Scientist: The target is a lipid/polyisoprenoid-binding YceI-like domain-containing protein from Vibrionaceae, possibly just one domain of it: MTTHFFRVDYSAGLSGFALFAMSDEKVRGTDVAGLSYRGSYKQSGSTIKANVSMSIPAGTQLVTGTCPEHQSFDFPINFDTERPIQTQLSLPIGQISVAITPLP

The starting binder is a nanobody: EVQLLESGGGEVQPGGSLRLSCAASGFTFSDNWMSWYRQAPGKQREWVSTIVNDGRLFYAESVKGRFTISRDNAKNTLYLQMSSLRAEDTAVYYCAKEVQTENTNQNQPPAYWGQGTLVTVKP

The two are predicted to dock like this:
Amino acid sequence: MTTHFFRVDYSAGLSGFALFAMSDEKVRGTDVAGLSYRGSYKQSGSTIKANVSMSIPAGTQLVTGTCPEHQSFDFPINFDTERPIQTQLSLPIGQISVAITPLP
Amino acid sequence: EVQLLESGGGEVQPGGSLRLSCAASGFTFSDNWMSWYRQAPGKQREWVSTIVNDGRLFYAESVKGRFTISRDNAKNTLYLQMSSLRAEDTAVYYCAKEVQTENTNQNQPPAYWGQGTLVTVKP
């Protein structure tokens, strides 16, 4: 089984990054703001199509202010094990520009 | 207006080397991801290599260890050093400026392309 690692750099008023690990059709990730990511994926060649759940703990500092309660948001996102990707995500907090780069 | 002009293609024997260049204008070169793609006769255009704006380099598995992407931000020029060339490397090579895709389940990002330069590796 091969584990794939990715760095996701994002910008939505504030800049940050997340690290993702993908193995056994499961997605796990965390970022510098304390958010966690879980989900599943399917791989076809170098393309990974993932469904990711973002978990935002109570007390997390967001661009919209301190999050008063735990929240969770689901979104589809594509990764590629060979090539970097630039894209945008549409989340309840707005459009988020992301740069996804595979790690060795 | 974005302009990309490839040069340096030609004929080469198997195992040989070529260096491709791409002169870029009409955008802030250093702020952008730059890529090489190629298209063999009768095939779809395929990604070869990308240099991101922070300097990290990425290569398709088929060219790793043989091709080196680089850029000269002072000259607004992208390079592809190709070595250990094989017959399957025969293609028109395109310089591309990458752009951010819309998040609407698109499978291929839009990019600005040059007109290409032909590389022929003789059998």

How does it sit on the target?

Colleague: All the structures and outcomes here are model predictions, untested by experiment. Numbering runs sequentially along each chain, with no antibody scheme. Binder W33, T50, V52 and F58 gather around the target's loop residue P84, while binder Y37, W47 and E98 hold neighboring R83. CDR3 follows the adjoining target strand, pairing backbones at Q86. Both chains have a T101, so I specify which I mean.

Scientist: What does R56V do in CDR2?

Colleague: Binder R56 rests against target T101 and hydrogen-bonds to it, but lies near the like charge of target R7. Valine is predicted to destabilize the complex greatly, leaving no reliable pose. Arginine's reach and hydrogen bonding may outweigh any repulsion.

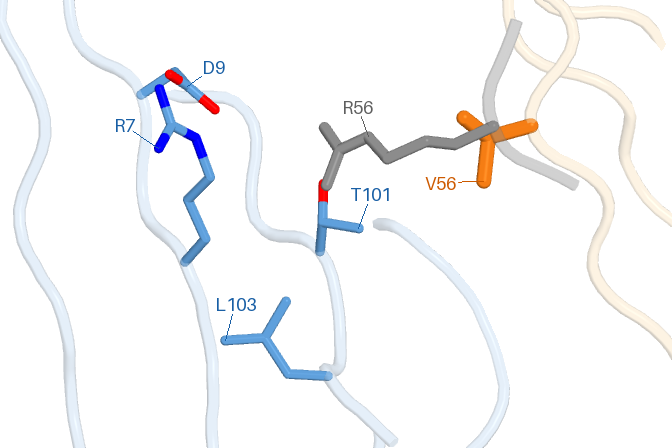
R56V is shown with the old side chain in gray, the new one in orange, and target R7, D9, T101 and L103 in blue. In every panel, a dashed line is a polar contact in that particular model; the text follows the consensus of the predictions, so the two can differ.

Scientist: And T101D in the binder's CDR3?

Colleague: This threonine pairs backbones with target Q86, and its hydroxyl bonds to that backbone too. The substitution is computed to be unfavorable. Aspartate keeps the pairing but loses the side-chain bond, probably because it cannot donate one. The salt bridge from binder E98 to target R83 also disappears.

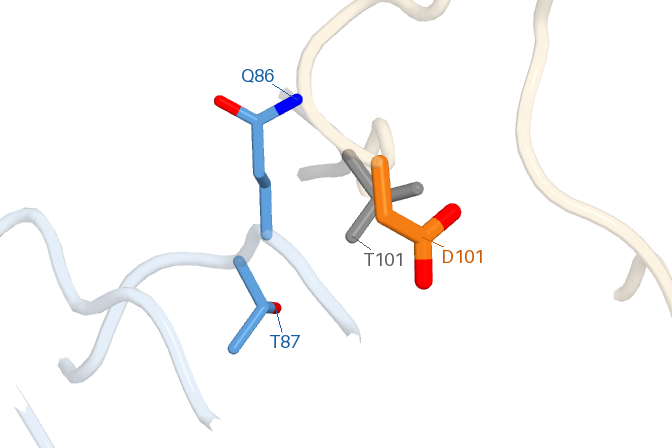
Binder T101D is shown beside target Q86 and T87.

Scientist: What about F58M with N103H?

Colleague: Binder F58 lies against target P84, T101 and P102, and binder N103 against target L89. The pair is expected to reduce affinity sharply. No dependable pose emerges; losing the aromatic ring could matter, but either substitution might be responsible.

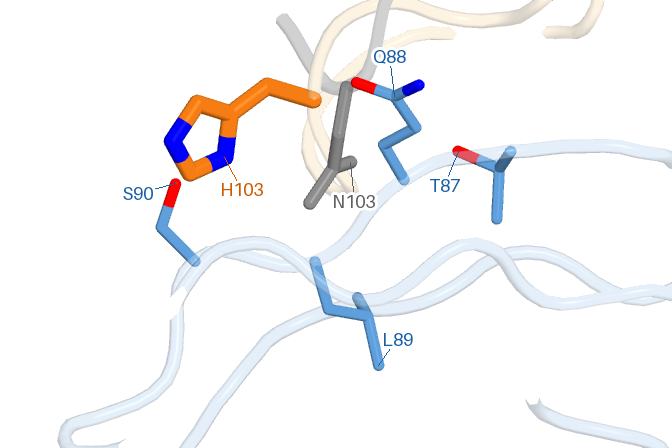
N103H is shown with target T87, Q88, L89 and S90.

Scientist: How does E98Y fare?

Colleague: Binder E98 makes that salt bridge with target R83. Tyrosine is computed to be highly unfavorable, and the binder's placement becomes uncertain. A neutral, bulky ring presumably cannot replace the charge pairing.

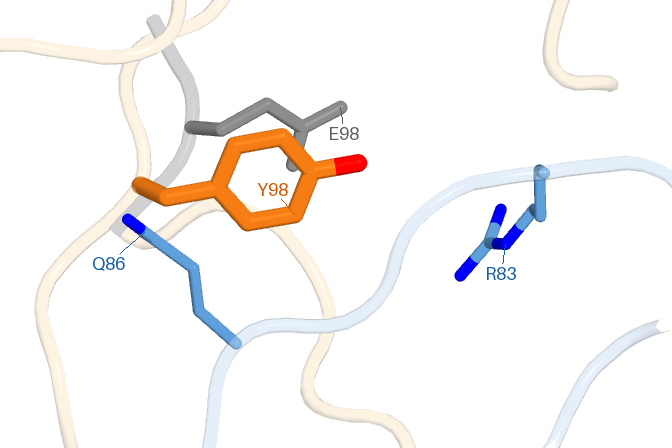
E98Y appears beside target R83 and Q86.

Scientist: What happens with W33S in CDR1?

Colleague: The tryptophan covers target P84, I85, Q86 and A99. Serine is predicted to destabilize the complex severely. There is no trustworthy pose to inspect, but such a small side chain would likely leave that patch uncovered.

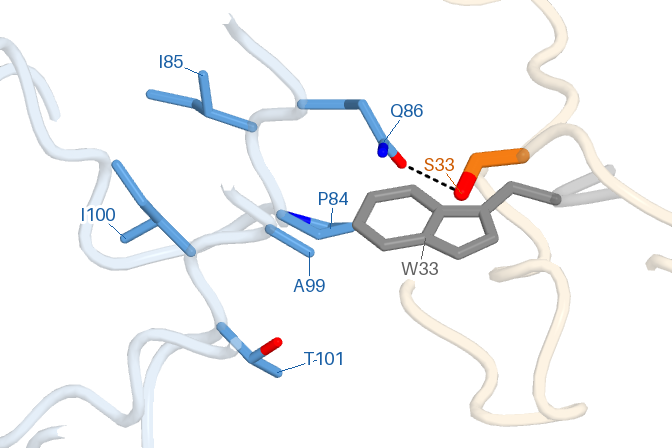
W33S is shown with target residues including P84, I85, Q86 and A99.

Scientist: And F58L by itself?

Colleague: That replaces the ring lying against target P84, T101 and P102. It is expected to reduce affinity greatly, with no settled pose. Leucine is still hydrophobic, so the flat aromatic face, a common partner for prolines, may be what counts.

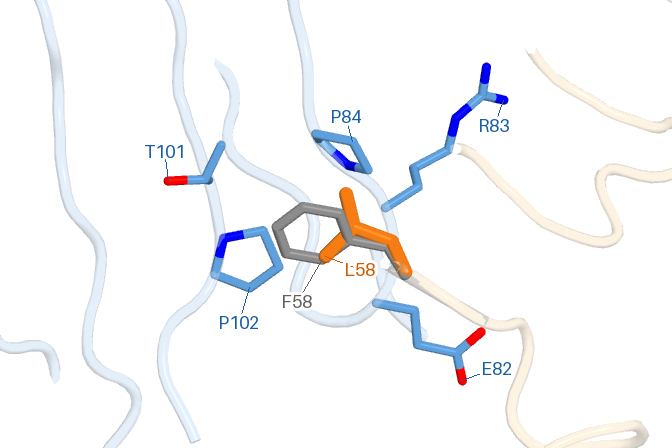
F58L is overlaid on the earlier design's pose, near target P84, T101 and P102.

Scientist: What about E102N in CDR3?

Colleague: Binder E102 only grazes target T87. Asparagine is predicted to stabilize the complex, and this candidate becomes the baseline. N102 merely brushes target T87, Q88 and S90, so its own contacts explain little. Around it, though, binder T101 and N103 now hydrogen-bond to target T87 and Q88, and binder Q106 engages target N78. The shorter, neutral residue may help the loop settle along the strand.

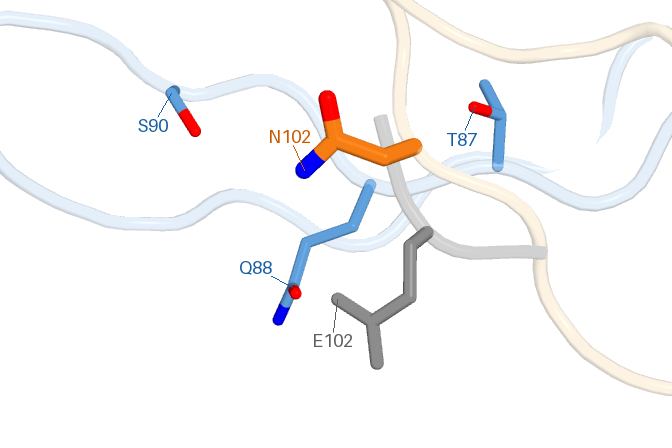
E102N is shown with target T87, Q88 and S90.

Scientist: On that baseline, what do F58V and Q100L do?

Colleague: Binder F58 covers the target prolines, while Q100 lies along target Q86, T87 and Q88 and hydrogen-bonds to S97. Together the substitutions are computed to be very unfavorable, without a credible pose. Losing the ring and losing the polar amide could both contribute.

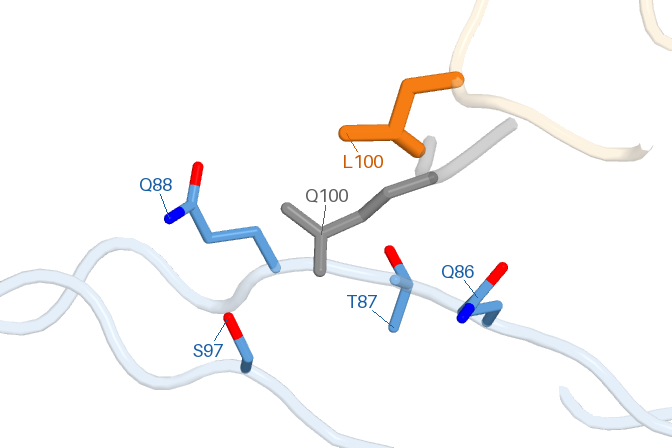
Q100L is overlaid on the earlier design's pose, beside target Q86, T87, Q88 and S97.

Scientist: How about binder T101Q?

Colleague: In this baseline, the threonine's backbone bonds to target Q86, T87 and Q88, and its hydroxyl to T87 and the Q86 backbone. Glutamine is expected to reduce affinity markedly. The binder's backbone bonds survive, but the hydroxyl's go, and binder Q106 loses its hold on target N78. The position seems to suit a short hydrogen-bond donor.

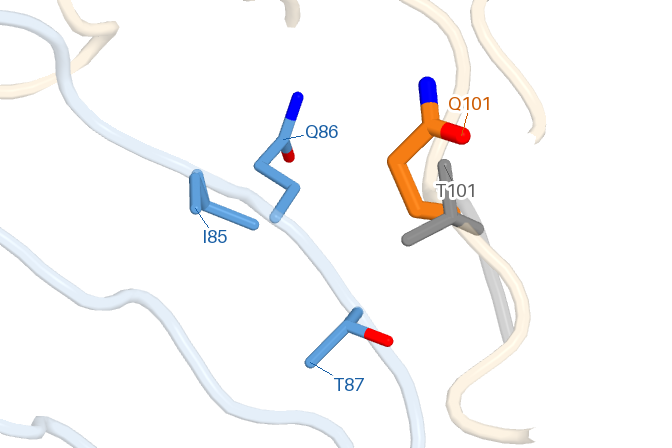
Binder T101Q appears with target I85, Q86 and T87.

Scientist: And N103K?

Colleague: Binder N103 bonds to the backbone of target P76, touches L89, and uses its own backbone to bond with T87 and Q88. Lysine is predicted to destabilize the complex strongly. Of those contacts only the bond to T87 remains, and binder T101 loses its hydroxyl bonds. The long, charged chain may shift the loop out of alignment.

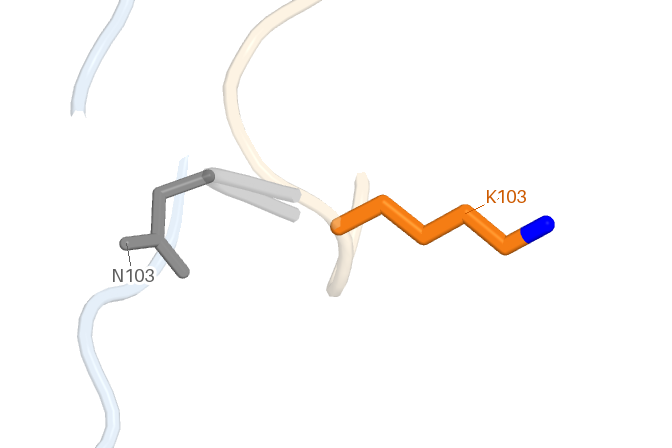
N103K is shown with the old binder laid onto the new pose and no target residue near enough to draw.

Scientist: What about F29I with Q106Y?

Colleague: Binder F29 has no persistent target contact. Binder Q106 rests on target N78 and T87 and bonds to the N78 backbone. This candidate is computed to be highly unfavorable and has no reliable pose. F29 may support CDR1 from within, though the substitutions' effects cannot be separated here.

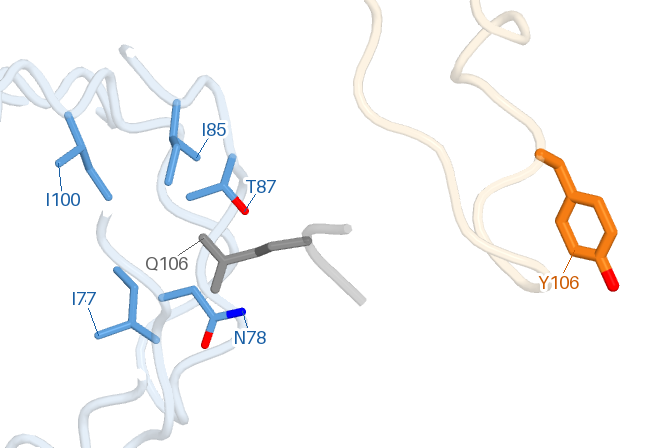
Q106Y is overlaid on the earlier design's pose, near target I77, N78, I85 and T87.

Scientist: And Q106Y with binder T101D?

Colleague: That changes the glutamine at target N78 and the threonine bonded along target Q86 to Q88. The combination is expected to reduce affinity greatly. Y106 touches N78 without the glutamine's hydrogen bond, and D101 keeps the backbone pairing but loses the side-chain bond to Q86. Aspartate is unfavorable alone in the starting design, so it probably bears some of the cost.

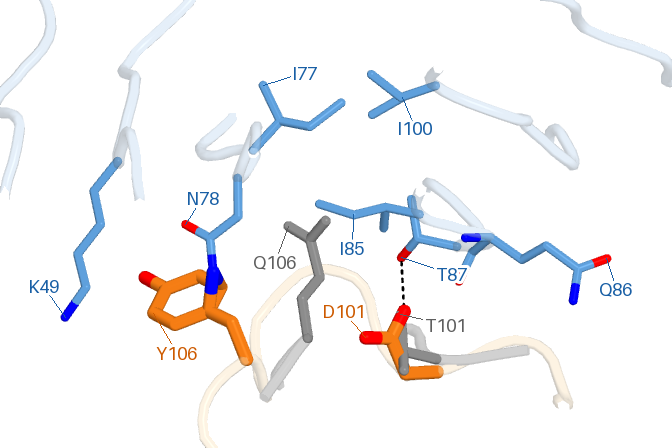
Binder Q106Y and T101D are shown with target residues including N78, I85, Q86 and T87.

Scientist: What do N103D and T104G do together?

Colleague: Binder N103 ties the loop to target P76, T87, Q88 and L89, whereas T104 just skims P76. The pair is predicted to destabilize the complex. D103 hardly reaches the target, and G104 takes over the backbone bonds to T87 and Q88. That suggests the loop slips by a residue, giving up the asparagine's side-chain contacts.

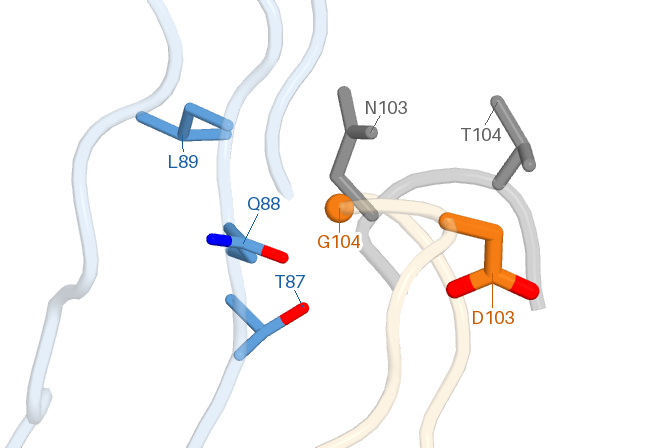
N103D and T104G are shown near target T87, Q88 and L89, with the old binder laid onto the new pose.

Scientist: How about F58L with binder T101N?

Colleague: These replace the ring at the target prolines and the hydroxyl at target Q86 and T87. The result is computed to be very unfavorable, with no clear placement. F58L alone is already very costly in the starting design, so this says little about asparagine.

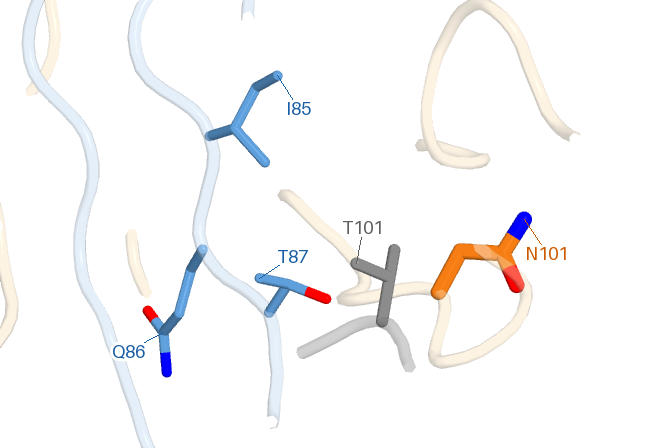
Binder T101N appears beside target I85, Q86 and T87.

Scientist: What about W33E?

Colleague: Binder W33 still spans target P84, I85, Q86 and A99. Glutamate is expected to reduce affinity steeply, and no convincing pose forms. As with serine, the likely problem is losing a broad ring over a largely nonpolar patch.

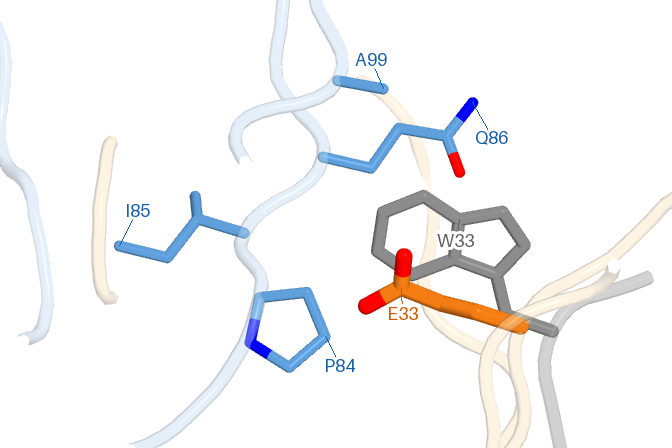
W33E is shown with target P84, I85, Q86 and A99.

Scientist: And V99T with Q106Y?

Colleague: Binder V99 lightly touches target Q86, and binder Q106 sits against target N78 and T87. This pair is predicted to stabilize the complex and becomes the baseline. T99 remains marginal, but Y106 hydrogen-bonds to target T47 and D80 and lies against them, N78, R83 and I85. Binder N103 gains contacts with target I77 and N78, while a few others lapse, including binder T101's side-chain bond to target T87.

Tyrosine's ring and hydroxyl plausibly suit this mixed surface. Yet Q106Y is very unfavorable with its other partners, and neither substitution appears alone, so the credit belongs to the pair.

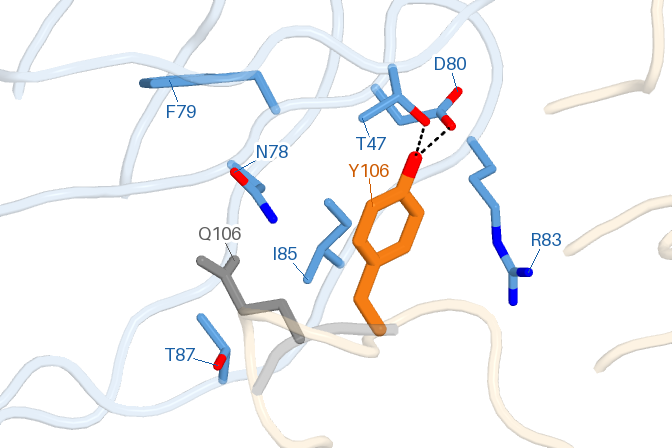
Q106Y is shown with target residues including T47, N78, D80, R83 and I85.

Scientist: From there, what do Y59R and T104Q do?

Colleague: Binder Y59 only brushes target E82, as binder T104 does target N78. Affinity is expected to stay about the same, and the baseline stands. R59 still grazes E82, and Q104 skims P76 and N78. Both positions seem too peripheral for these substitutions to matter much.

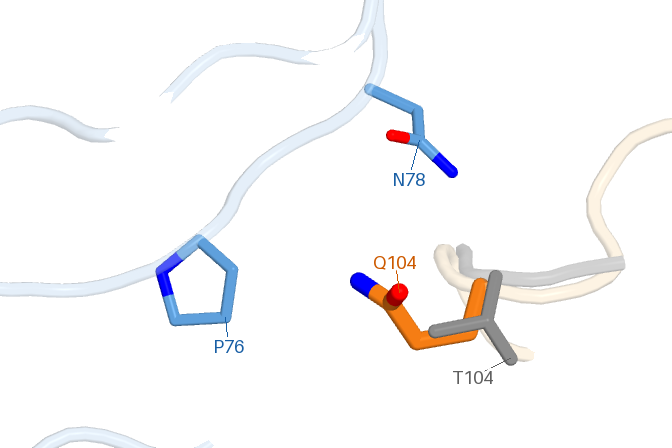
T104Q appears near target P76 and N78.

Scientist: What about E98L with Q100S?

Colleague: Binder E98 pairs with target R83, while Q100 now lies against target T87 and Q88 and bonds to Q88 and S97. The candidate is computed to be strongly unfavorable, and its pose is unresolved. Leucine cannot form the salt bridge and serine may be too short, but their shares are unknown.

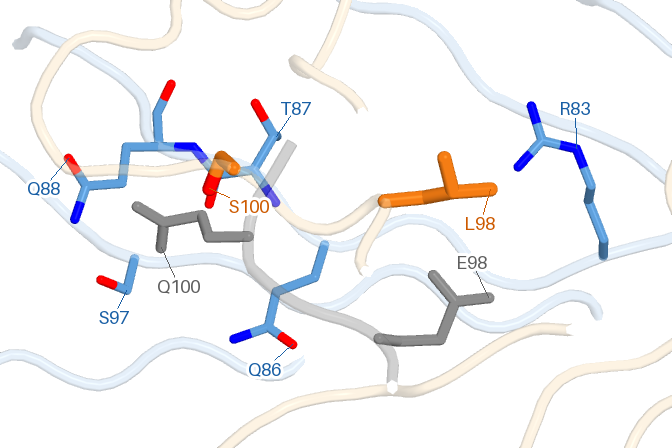
Q100S and E98L are shown with target R83, Q86, T87, Q88 and S97.

Scientist: And R56L with Y106W?

Colleague: Binder R56 bonds to target T101, and binder Y106 to target T47 and D80. These substitutions are predicted to destabilize the complex greatly, leaving no dependable pose. Tryptophan lacks tyrosine's hydroxyl, but R56V suggests that losing the arginine could be enough.

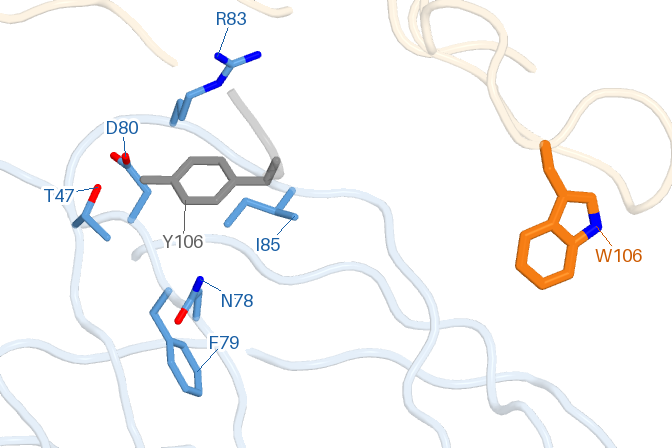
Y106W is overlaid on the earlier design's pose, near target T47, N78, D80, R83 and I85.

Scientist: Which candidate ranks highest overall?

Colleague: The one carrying V99T, E102N and Q106Y, which together are expected to enhance affinity greatly over the start. Its interface is predicted with confidence, and its sequence is: EVQLLESGGGEVQPGGSLRLSCAASGFTFSDNWMSWYRQAPGKQREWVSTIVNDGRLFYAESVKGRFTISRDNAKNTLYLQMSSLRAEDTAVYYCAKETQTNNTNYNQPPAYWGQGTLVTVKP

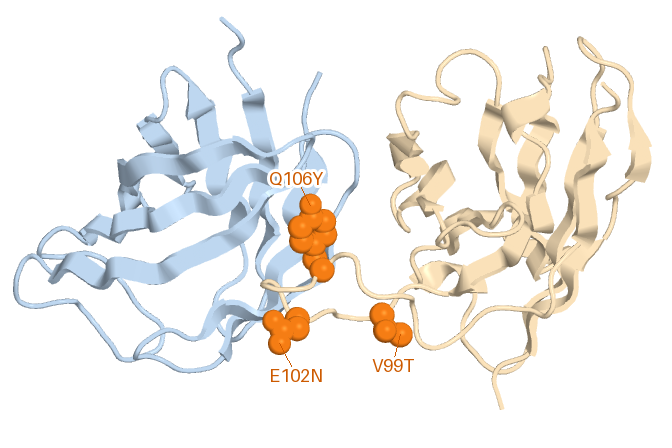
The whole final complex shows the target in pale blue and the binder in pale orange, with side chains that differ from the start as orange spheres.

Scientist: So what does this target want from a binder?

Colleague: The predictions favor aromatic faces at binder W33 and F58 around target P84, an acid at binder E98 for target R83, and the long, polar R56 reaching target T101. Along the target's Q86 to Q88 strand, they favor a CDR3 that pairs backbones, with an amide at Q100, a short hydroxyl side chain at T101, and neutral asparagines at 102 and 103. Binder Y106, in company with T99, extends the interface to target T47 and D80.

They argue against small or charged residues at binder position 33, aliphatic ones at 56 or 58, removing the charge at 98, and longer or charged side chains at 101 or 103. Where substitutions come only in pairs, as at 100 and 106, the preferences are less certain.